Mutations in a minibinder designed against HypA

The target was the hydrogenase maturation factor HypA from Gammaproteobacteria, possibly a single domain of it: MHEWSLAERVRCIVLEEASGNALSSIRKVTLEVGALSCVEPGVLQFAIEKNLEDSIAADADIRIRTRMGKLKCYHCGKVFEAEDMYQACAYCNQYGFTIIDGKDMLVTGIEGV

The starting design was a 71-residue minibinder: QRRINLFSEEEEIKAFIIMLEAAIKKLRKKGGSSKKFRKQLKEFKKDPKKFSEKRKKELIDELNKAIKKAQ

In silico complex, binder last:
């Protein structure tokens, strides 16, 4: 469900950009997903492919890369890179963070004619 | 480039649960009592909206303190 809703939003972005650039077909779409977003890249890729199969992007190569997250510790204020939220602060060993990066997704490229 | 915000209220709830579970596991591993924290985690899972940001922070502060005191 979550990945399907995201695929619908990606479809809108892709087709709007194609229309704005007068593209008649799309062969590649690139995305970057924050590691802290809880999104499964393989599931998202499949959902995007299915969502686009009735469009000018039906045969597009869908490429997804993961971006490291950044957490800021409540207690010591230090920022560190993270792939998940299972661990204590790397510096003061306490729990409690603000997520400052890694909870979004970007459509970073669309290629076509 | 187009940015999609992936952090809904539901995702924030999941993130808090994950963090609490990790901290409770650490407390139990150090031999500390986790019973009251597990009860509060259960309450949070049942009705996350009853937990203000202040209450969440207080819960984390209490849990960190308990971990520090545990051997």
């Amino acid at each position: 469900m979550h990945e399907w809703s995201l695929a619908e939003r990606v479809r809108c972005i892709v087709l709007e950009e194609a229309s704005g650039n007068a593209l008649s077909s799309i062969r590649k779409v690139t995305l970057e997903v924050g590691a802290l977003s809880c999104v499964e890249p393989g599931v998202l890729q499949f959902a995007i492919e299915k969502n686009l199969e009735d469009s000018i992007a039906a045969d597009a190569d869908i490429r997804i890369r993961t971006r490291m997250g950044k957490l800021k510790c409540y207690h010591c204020g230090k920022v560190f890179e993270a792939e998940d939220m299972y661990q204590a602060c790397a510096y003061c060993n306490q729990y409690g963070f603000t997520i400052i990066d890694g909870k979004d997704m970007l459509v970073t490229g669309i290629e076509g004619v | 480039q187009r940015r999609i915000n992936l952090f809904s209220e539901e995702e924030e709830i999941k993130a808090f649960i994950i963090m609490l579970e990790a901290a409770i596991k650490k407390l139990r591993k150090k031999g500390g009592s986790s019973k009251k924290f597990r009860k509060q985690l259960k309450e949070f899972k049942k009705d996350p909206k009853k937990f203000s940001e202040k209450r969440k922070k207080e819960l984390i502060d209490e849990l960190n303190k308990a971990i520090k005191k545990a051997q």

The site on the target included helix residues such as Leu6, Arg9 and Ile13, strand residues such as Phe97 and Met105 to Val107, and loops bearing Ser37, Cys38, Tyr74, Met85, Tyr86, Gln94 to Gly96, Lys103 and Asp104. The starting design could not be placed on HypA with confidence. All structures were computed, and every verdict on binding came from scoring those predicted interfaces, not from measurement. Each mutant was made from the working design, the best binder up to that point, and compared with it.

1. With L6I and E11Q, the mutant ranked better than the start and became the working design. Ile6, in the binder's N-terminal loop, lay against the target's Leu6, Ser37, Lys103 and Asp104. Gln11, in helix 1, hydrogen-bonded to the target's His2 and the backbone of its Ser37. A neutral amide can donate a hydrogen bond to a backbone carbonyl, which glutamate normally cannot. With no reliable earlier pose and both mutations made together, neither could be given the credit.

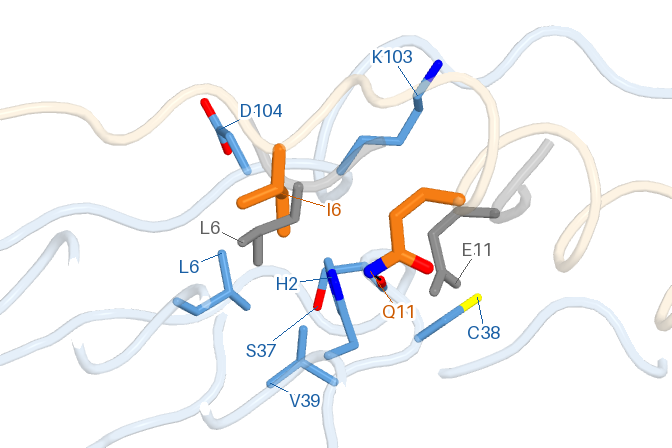
L6I and E11Q near the target's His2, Leu6, Ser37, Lys103 and Asp104, with old side chains in gray, new ones in orange and target residues in blue. In every panel, a dashed line is a polar contact in that particular model; a bond that most other predictions lack is treated as absent in the text.

2. I60F, in helix 3, increased predicted affinity greatly and was carried forward. Ile60 had only grazed the target's Tyr74, Tyr95 and Gly96, whereas Phe60 rested against them. A broad ring probably suited this surface of tyrosines and exposed glycine backbone. Elsewhere, the binder's Ala15 and Met19 gained contact with the target's Met85. The binder's Asn64 switched its hydrogen bond from the target's His75 to Gln94, and its Lys26 lost one to the target's Asn93.

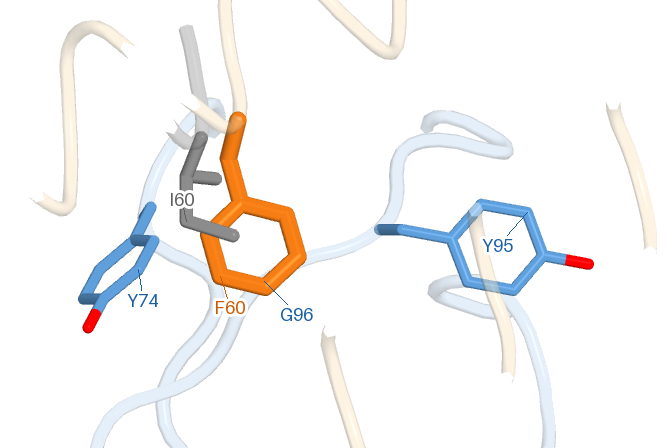
I60F with the target's Tyr74, Tyr95 and Gly96.

3. The mutant carrying N5V and M19A ranked far worse. Val5 kept the loop's backbone hydrogen bond to the target's Arg9. In helix 1, Met19 had spanned the target's Met85 and Phe97, but Ala19 reached only Phe97. Lost hydrophobic contact was a plausible cause, although the valine could also have contributed.

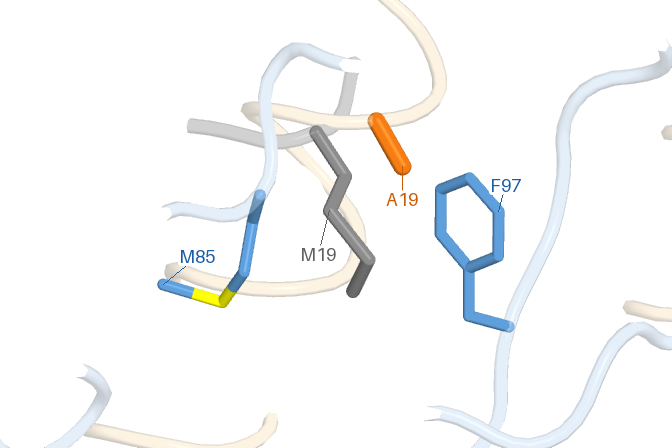
M19A with the target's Met85 and Phe97.

4. Q1M together with N5K left predicted affinity about the same, and the working design stood. The binder's Met1 leaned on the target's Thr108 as Gln1 had. Lys5 lost the backbone hydrogen bond to the target's Arg9 and only brushed its Asp104, without forming a salt bridge. The loop appeared to tolerate both mutations.

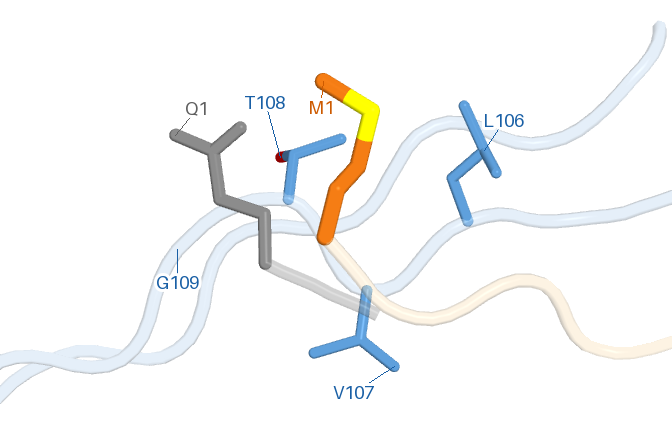
Q1M beside the target's Leu106 to Gly109.

5. Predicted affinity decreased with N5K and M19L. The binder's Lys5 retained the backbone hydrogen bond to the target's Arg9 this time, and Leu19 still met the target's Met85 and Phe97, so the contacts did not explain the decline. Since N5K had been tolerated in mutant 4, suspicion fell on leucine, whose branched side chain may have fitted less well than flexible methionine.

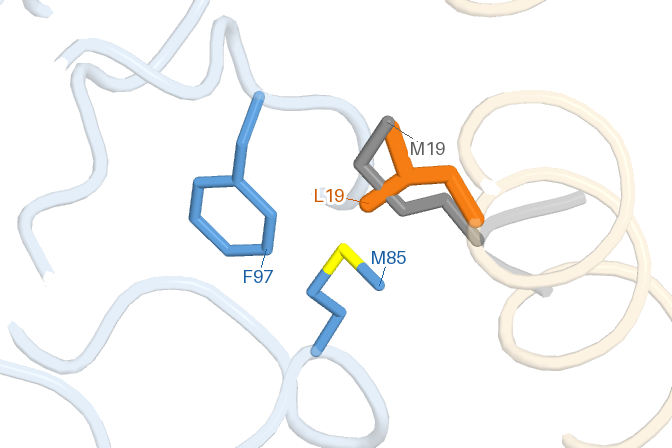
M19L with the target's Met85 and Phe97.

6. I18K ranked worse. From helix 1, Ile18 had covered the target's Met85 and Tyr86, while Lys18 kept only Tyr86. The mutation probably gave up useful nonpolar contact and brought a charge to a surface with no partner for it.

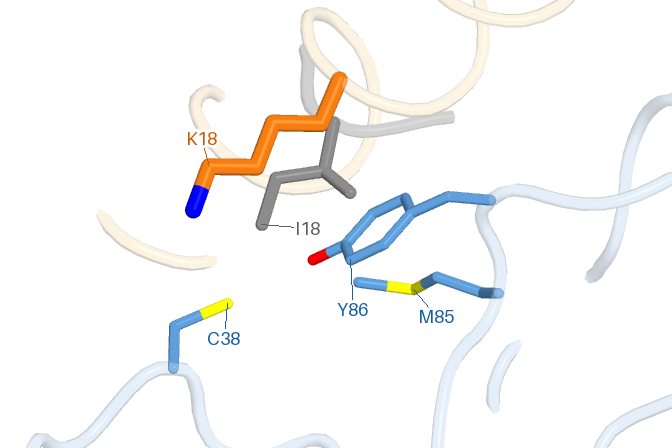
I18K with the target's Cys38, Met85 and Tyr86.

7. Combining I18V with A22L decreased predicted affinity. Val18, a carbon shorter than isoleucine, held the target's Tyr86 but lost Met85, as lysine had. One turn along helix 1, Leu22 kept alanine's contacts with the target's Tyr86 and Tyr95 and added Gln87. The binder's Lys14 also came away from the target's Cys38. Either the loss at position 18 or extra bulk displacing the helix could have been responsible.

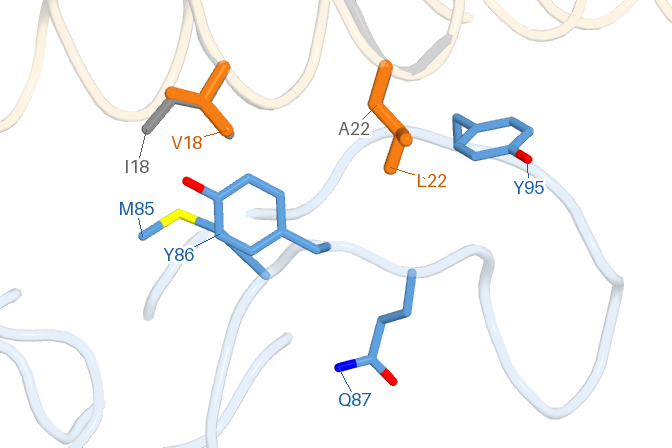
I18V and A22L with the target's Met85, Tyr86, Gln87 and Tyr95, the old binder laid onto the new pose.

8. R2N with F7Y ranked better, and both loop mutations were kept. Arg2 had touched the target's Ile13 and formed salt bridges with its Glu16 and Glu17. Asn2 gave these up, but preserved the backbone pairing with the target's Val107 and settled against that residue. Phe7 had contacted the target's Lys103; Tyr7 added Ser37 and Ile99, along with a hydrogen bond to the backbone of Leu36. The binder's Arg3 also gained contact with the target's Asp104, and its Ile6 paired backbones with the target's Lys103. A more closely seated loop seemed to outweigh the lost salt bridges, though neither mutation was isolated.

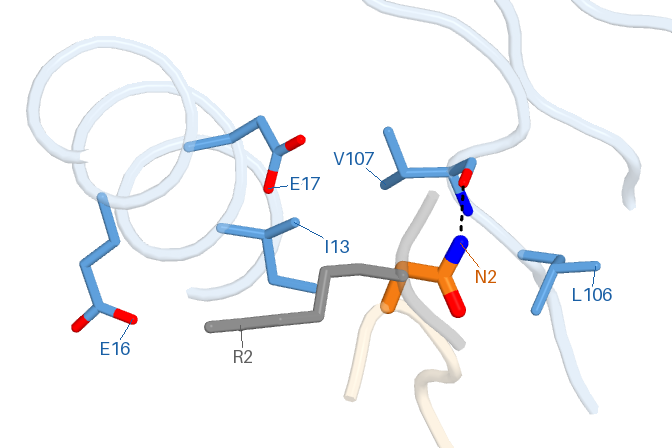
R2N with the target's Ile13, Glu16, Glu17, Leu106 and Val107.

9. K56R made no appreciable difference to the ranking and was not adopted. Neither lysine nor arginine at this helix 3 position held a lasting contact with the target, and the charge was unchanged.

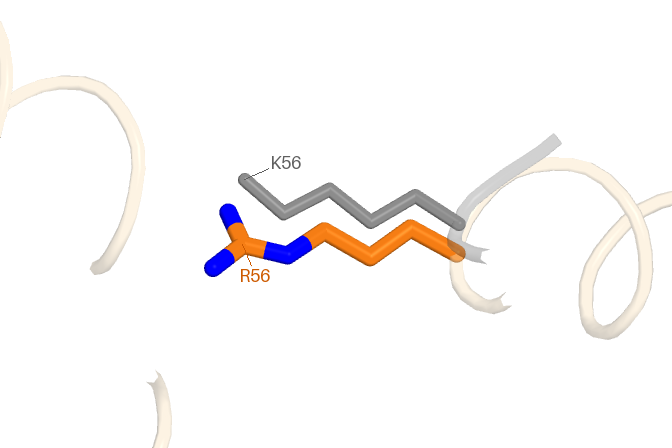
K56R, with no target residue close enough to be drawn.

10. Predicted affinity fell sharply with N2L and N64Q. The mutant could no longer be placed reliably. In the working design, Asn2 had paired with the target's Val107, and Asn64 in helix 3 had hydrogen-bonded to the target's Gln94 and the backbone of Tyr95. Leucine removed a polar side chain and glutamine moved an amide farther out, so either mutation might have disturbed an anchor.

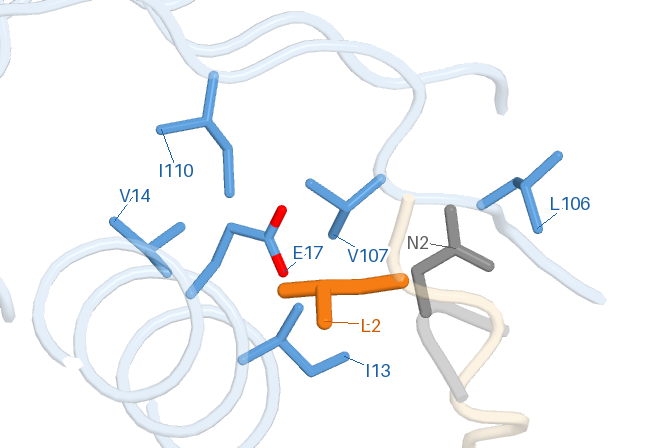
N2L near the target's Ile13, Glu17, Leu106 and Val107, the mutant laid onto the earlier design's pose.

11. The R3F and K26Y mutant ranked level with the working design, which was retained. In the loop, Phe3 gave up arginine's salt bridge to the target's Asp104 but lay across both Asp104 and Leu106. Tyr26, in helix 1, met the target's Tyr95 as lysine had. The binder's Tyr7 and Ala22 lost touch with the target's Ile99 and Tyr95, respectively. Gains and losses may have cancelled.

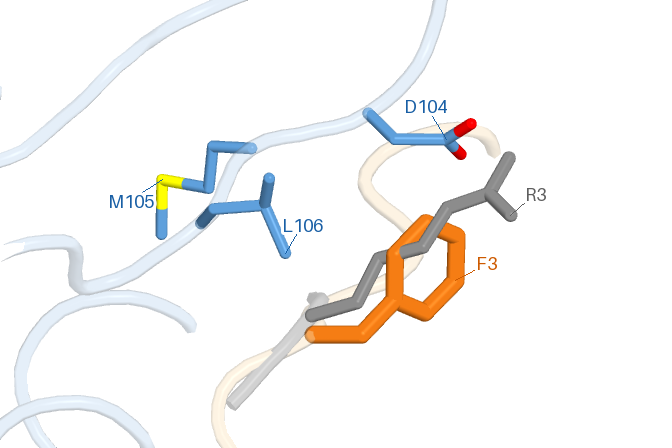
R3F with the target's Asp104, Met105 and Leu106.

12. Y7D, E10Q, E12Q and F60T together ranked far worse. The binder's Asp7 formed a salt bridge with the target's Lys103 but lost tyrosine's hold on Leu36, Ser37 and Ile99. In helix 1, Gln10 lost a faint contact with the target's His2, and Gln12 lost glutamate's salt bridge to Lys103. Thr60 retained the target's Tyr95 but not Tyr74 or Gly96. The binder's Gln11 also shed its hydrogen bonds to the target backbone at Ser37 and Cys38. Given mutant 2, removing Phe60 probably accounted for part of the damage.

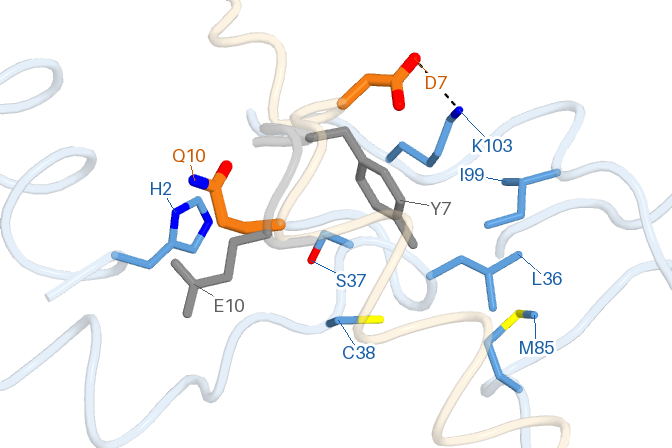
Y7D and E10Q near the target's His2, Leu36, Ser37, Ile99 and Lys103.

13. M19Q left predicted affinity essentially unchanged and was not carried forward. The binder's Gln19 kept contact with the target's Met85 and Phe97 and added a hydrogen bond to the Phe97 backbone, while its Arg3 came near the like charge of the target's Arg67. Set beside the alanine and leucine mutants, this suggested that position 19 needed reach and a slender shape more than hydrophobicity alone.

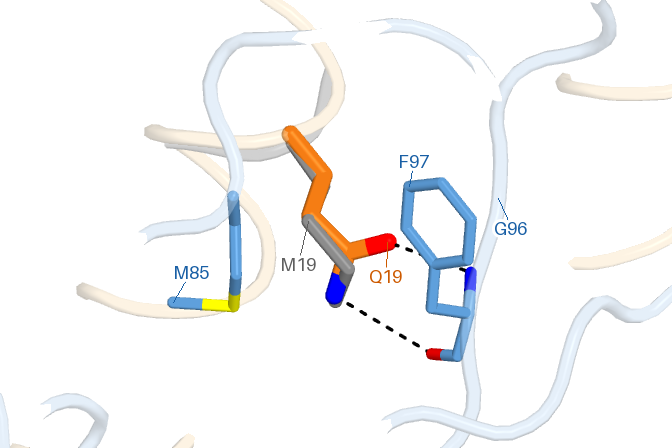
M19Q with the target's Met85, Gly96 and Phe97.

14. A large decrease in predicted affinity followed E12Y, M19L, A22V and I67L. No dependable pose remained. The mutations removed the binder's Glu12 salt bridge to the target's Lys103 and altered side chains that had faced the target's Met85 and Phe97 (position 19), Tyr86 (position 22) and Tyr95 (positions 22 and 67). Leu19 and a larger residue at 22 had each appeared in poorer mutants before, but no single cause could be identified.

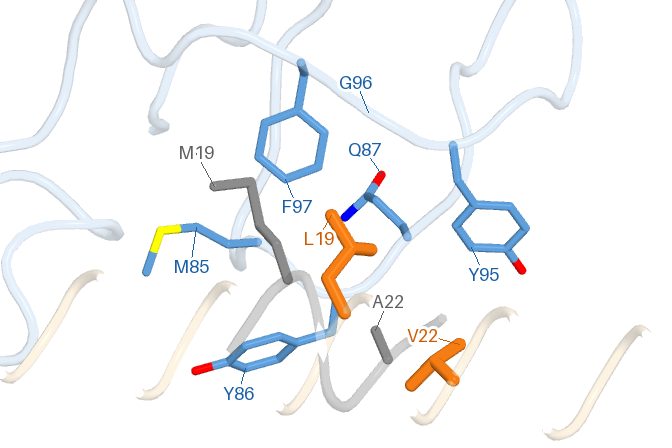
M19L and A22V near the target's Met85, Tyr86, Tyr95 and Phe97.

15. With Y7F and N64H, the design ranked far worse. Lacking the hydroxyl, the binder's Phe7 lost the hydrogen bond to the target's Leu36 backbone and the contact with Ser37, though it kept Ile99 and Lys103. His64 still hydrogen-bonded to the target's Gln94 but no longer to the Tyr95 backbone. The binder's Arg3 again approached the target's Arg67. Losing hydrogen bonds to the target backbone in separate regions was a likely explanation, with each mutation's share unresolved.

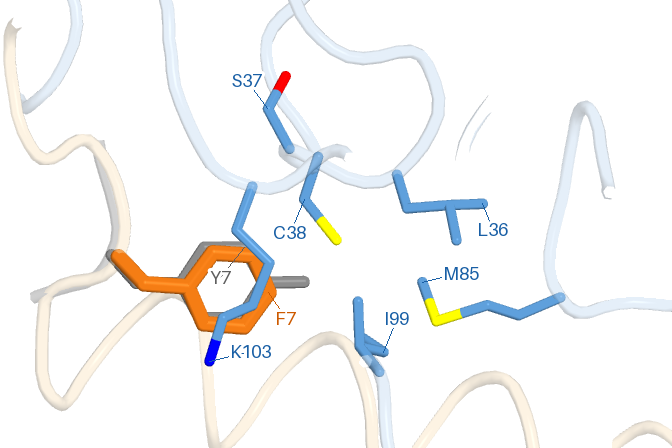
Y7F with the target's Leu36, Ser37, Ile99 and Lys103.

16. K57L ranked about the same and was set aside. From helix 3, leucine lay against the target's Tyr74 just as lysine had. The contact apparently needed only an aliphatic stretch of side chain, which both offered.

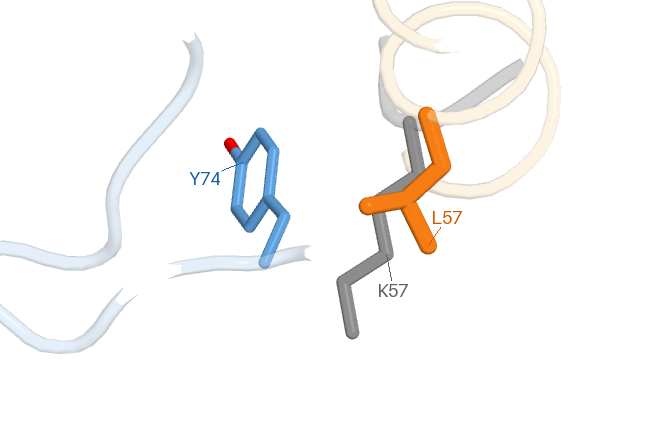
K57L with the target's Tyr74.

17. E12K decreased predicted affinity. Glu12 in helix 1 had formed a salt bridge with the target's Lys103, whereas Lys12 found no stable partner. The binder's Tyr7 also lost its hydrogen bond to the target's Leu36, and its Arg3 drew near the target's Arg67. Reversing the charge probably replaced attraction with repulsion and unsettled the neighbouring loop.

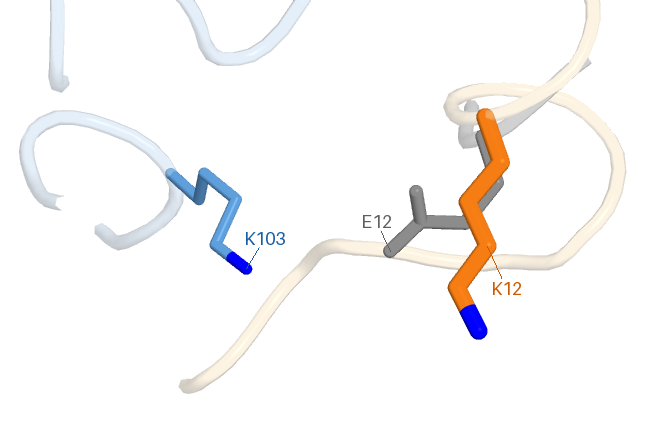
E12K with the target's Lys103.

18. Predicted affinity increased with I6H, S8G, I13A and K56R, and this mutant became the working design. None of the new residues held a persistent target contact. His6 gave up isoleucine's contacts with the target's Leu6, Ser37, Val39, Asp104 and Met105, as well as its backbone hydrogen bonds to His2 and Lys103. Gly8 lost serine's slight touch on the target's His2, and positions 13 and 56 had been free of steady contacts already. The loop rearranged: the binder's Ile4 moved from the target's Ile13 to Leu6, and its Asn5 met the target's Asp104 and hydrogen-bonded to the Lys103 backbone. The binder's Tyr7 let go of the target's Leu36 and Ile99. Glycine's flexibility may have allowed a better loop fit, but the contacts did not clearly explain the gain. K56R alone had been neutral.

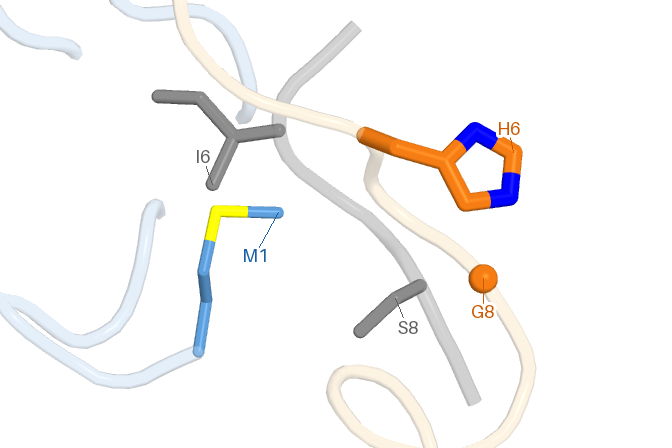
I6H and S8G near the target's Met1, the old binder laid onto the new pose.

19. Y7F, made on this background, gave no clear change in predicted affinity and was not kept. Like tyrosine, the binder's Phe7 contacted the target's Ser37 and Lys103, and it added Cys38. The hydrogen bond to the target's Leu36 had already gone, which probably explained why the hydroxyl was dispensable here. This result therefore could not clear Y7F of a part in mutant 15.

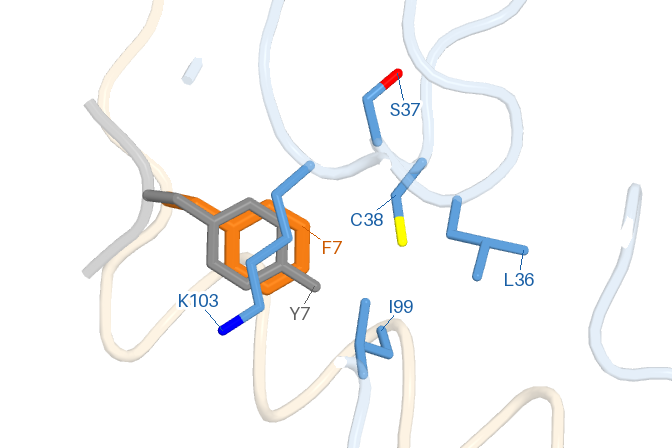
Y7F with the target's Leu36, Ser37, Cys38, Ile99 and Lys103.

The best design overall was mutant 18, which carried R2N, L6H, F7Y, S8G, E11Q, I13A, K56R and I60F. It ranked far better than the start and had a confidently predicted interface.

Its sequence was: QNRINHYGEEQEAKAFIIMLEAAIKKLRKKGGSSKKFRKQLKEFKKDPKKFSEKRRKELFDELNKAIKKAQ

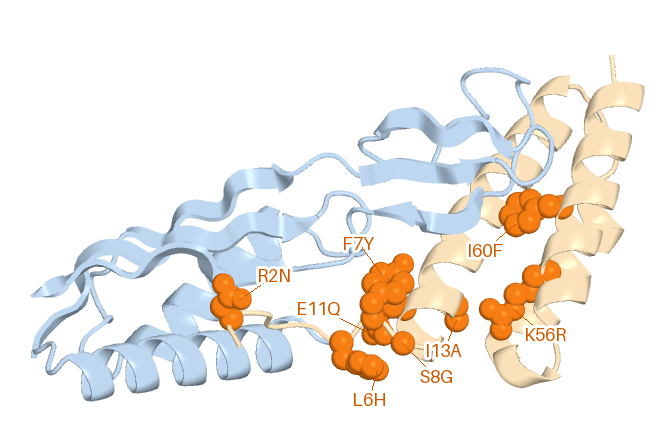
The whole final complex, with the target in pale blue, the binder in pale orange and side chains that differ from the start as orange spheres.

The predictions favored a binder that held HypA through both an extended loop and a helical face. In the loop, binder residues 2 to 5 hydrogen-bonded along the target backbone from Lys103 to Val107. The favored arrangement had Asn2 beside the target's Val107, a hydrophobic Ile4 against its Leu6, Val10 and Met105, and an aromatic residue at position 7 against its Ser37 and Lys103. Salt bridges from binder positions 2 and 3 appeared dispensable, and positions 1, 26, 56 and 57 tolerated the replacements tried.

On the helices, the clearest preference was for a phenylalanine ring at position 60, over the target's Tyr74, Tyr95 and Gly96. The predictions also favored isoleucine at 18 against the target's Met85 and Tyr86, and a long, unbranched methionine or glutamine at 19 against Met85 and Phe97. A small alanine at 22 and asparagine at 64, both beside the target's Tyr95, looked worth keeping, though they were changed only alongside other positions. The predictions argued against lysine at 18 and against lysine at 12, where glutamate had paired with the target's Lys103 before the loop rearranged. Less certainly, they disfavored a short or branched residue at 19, added bulk at 22 and a larger side chain at 64.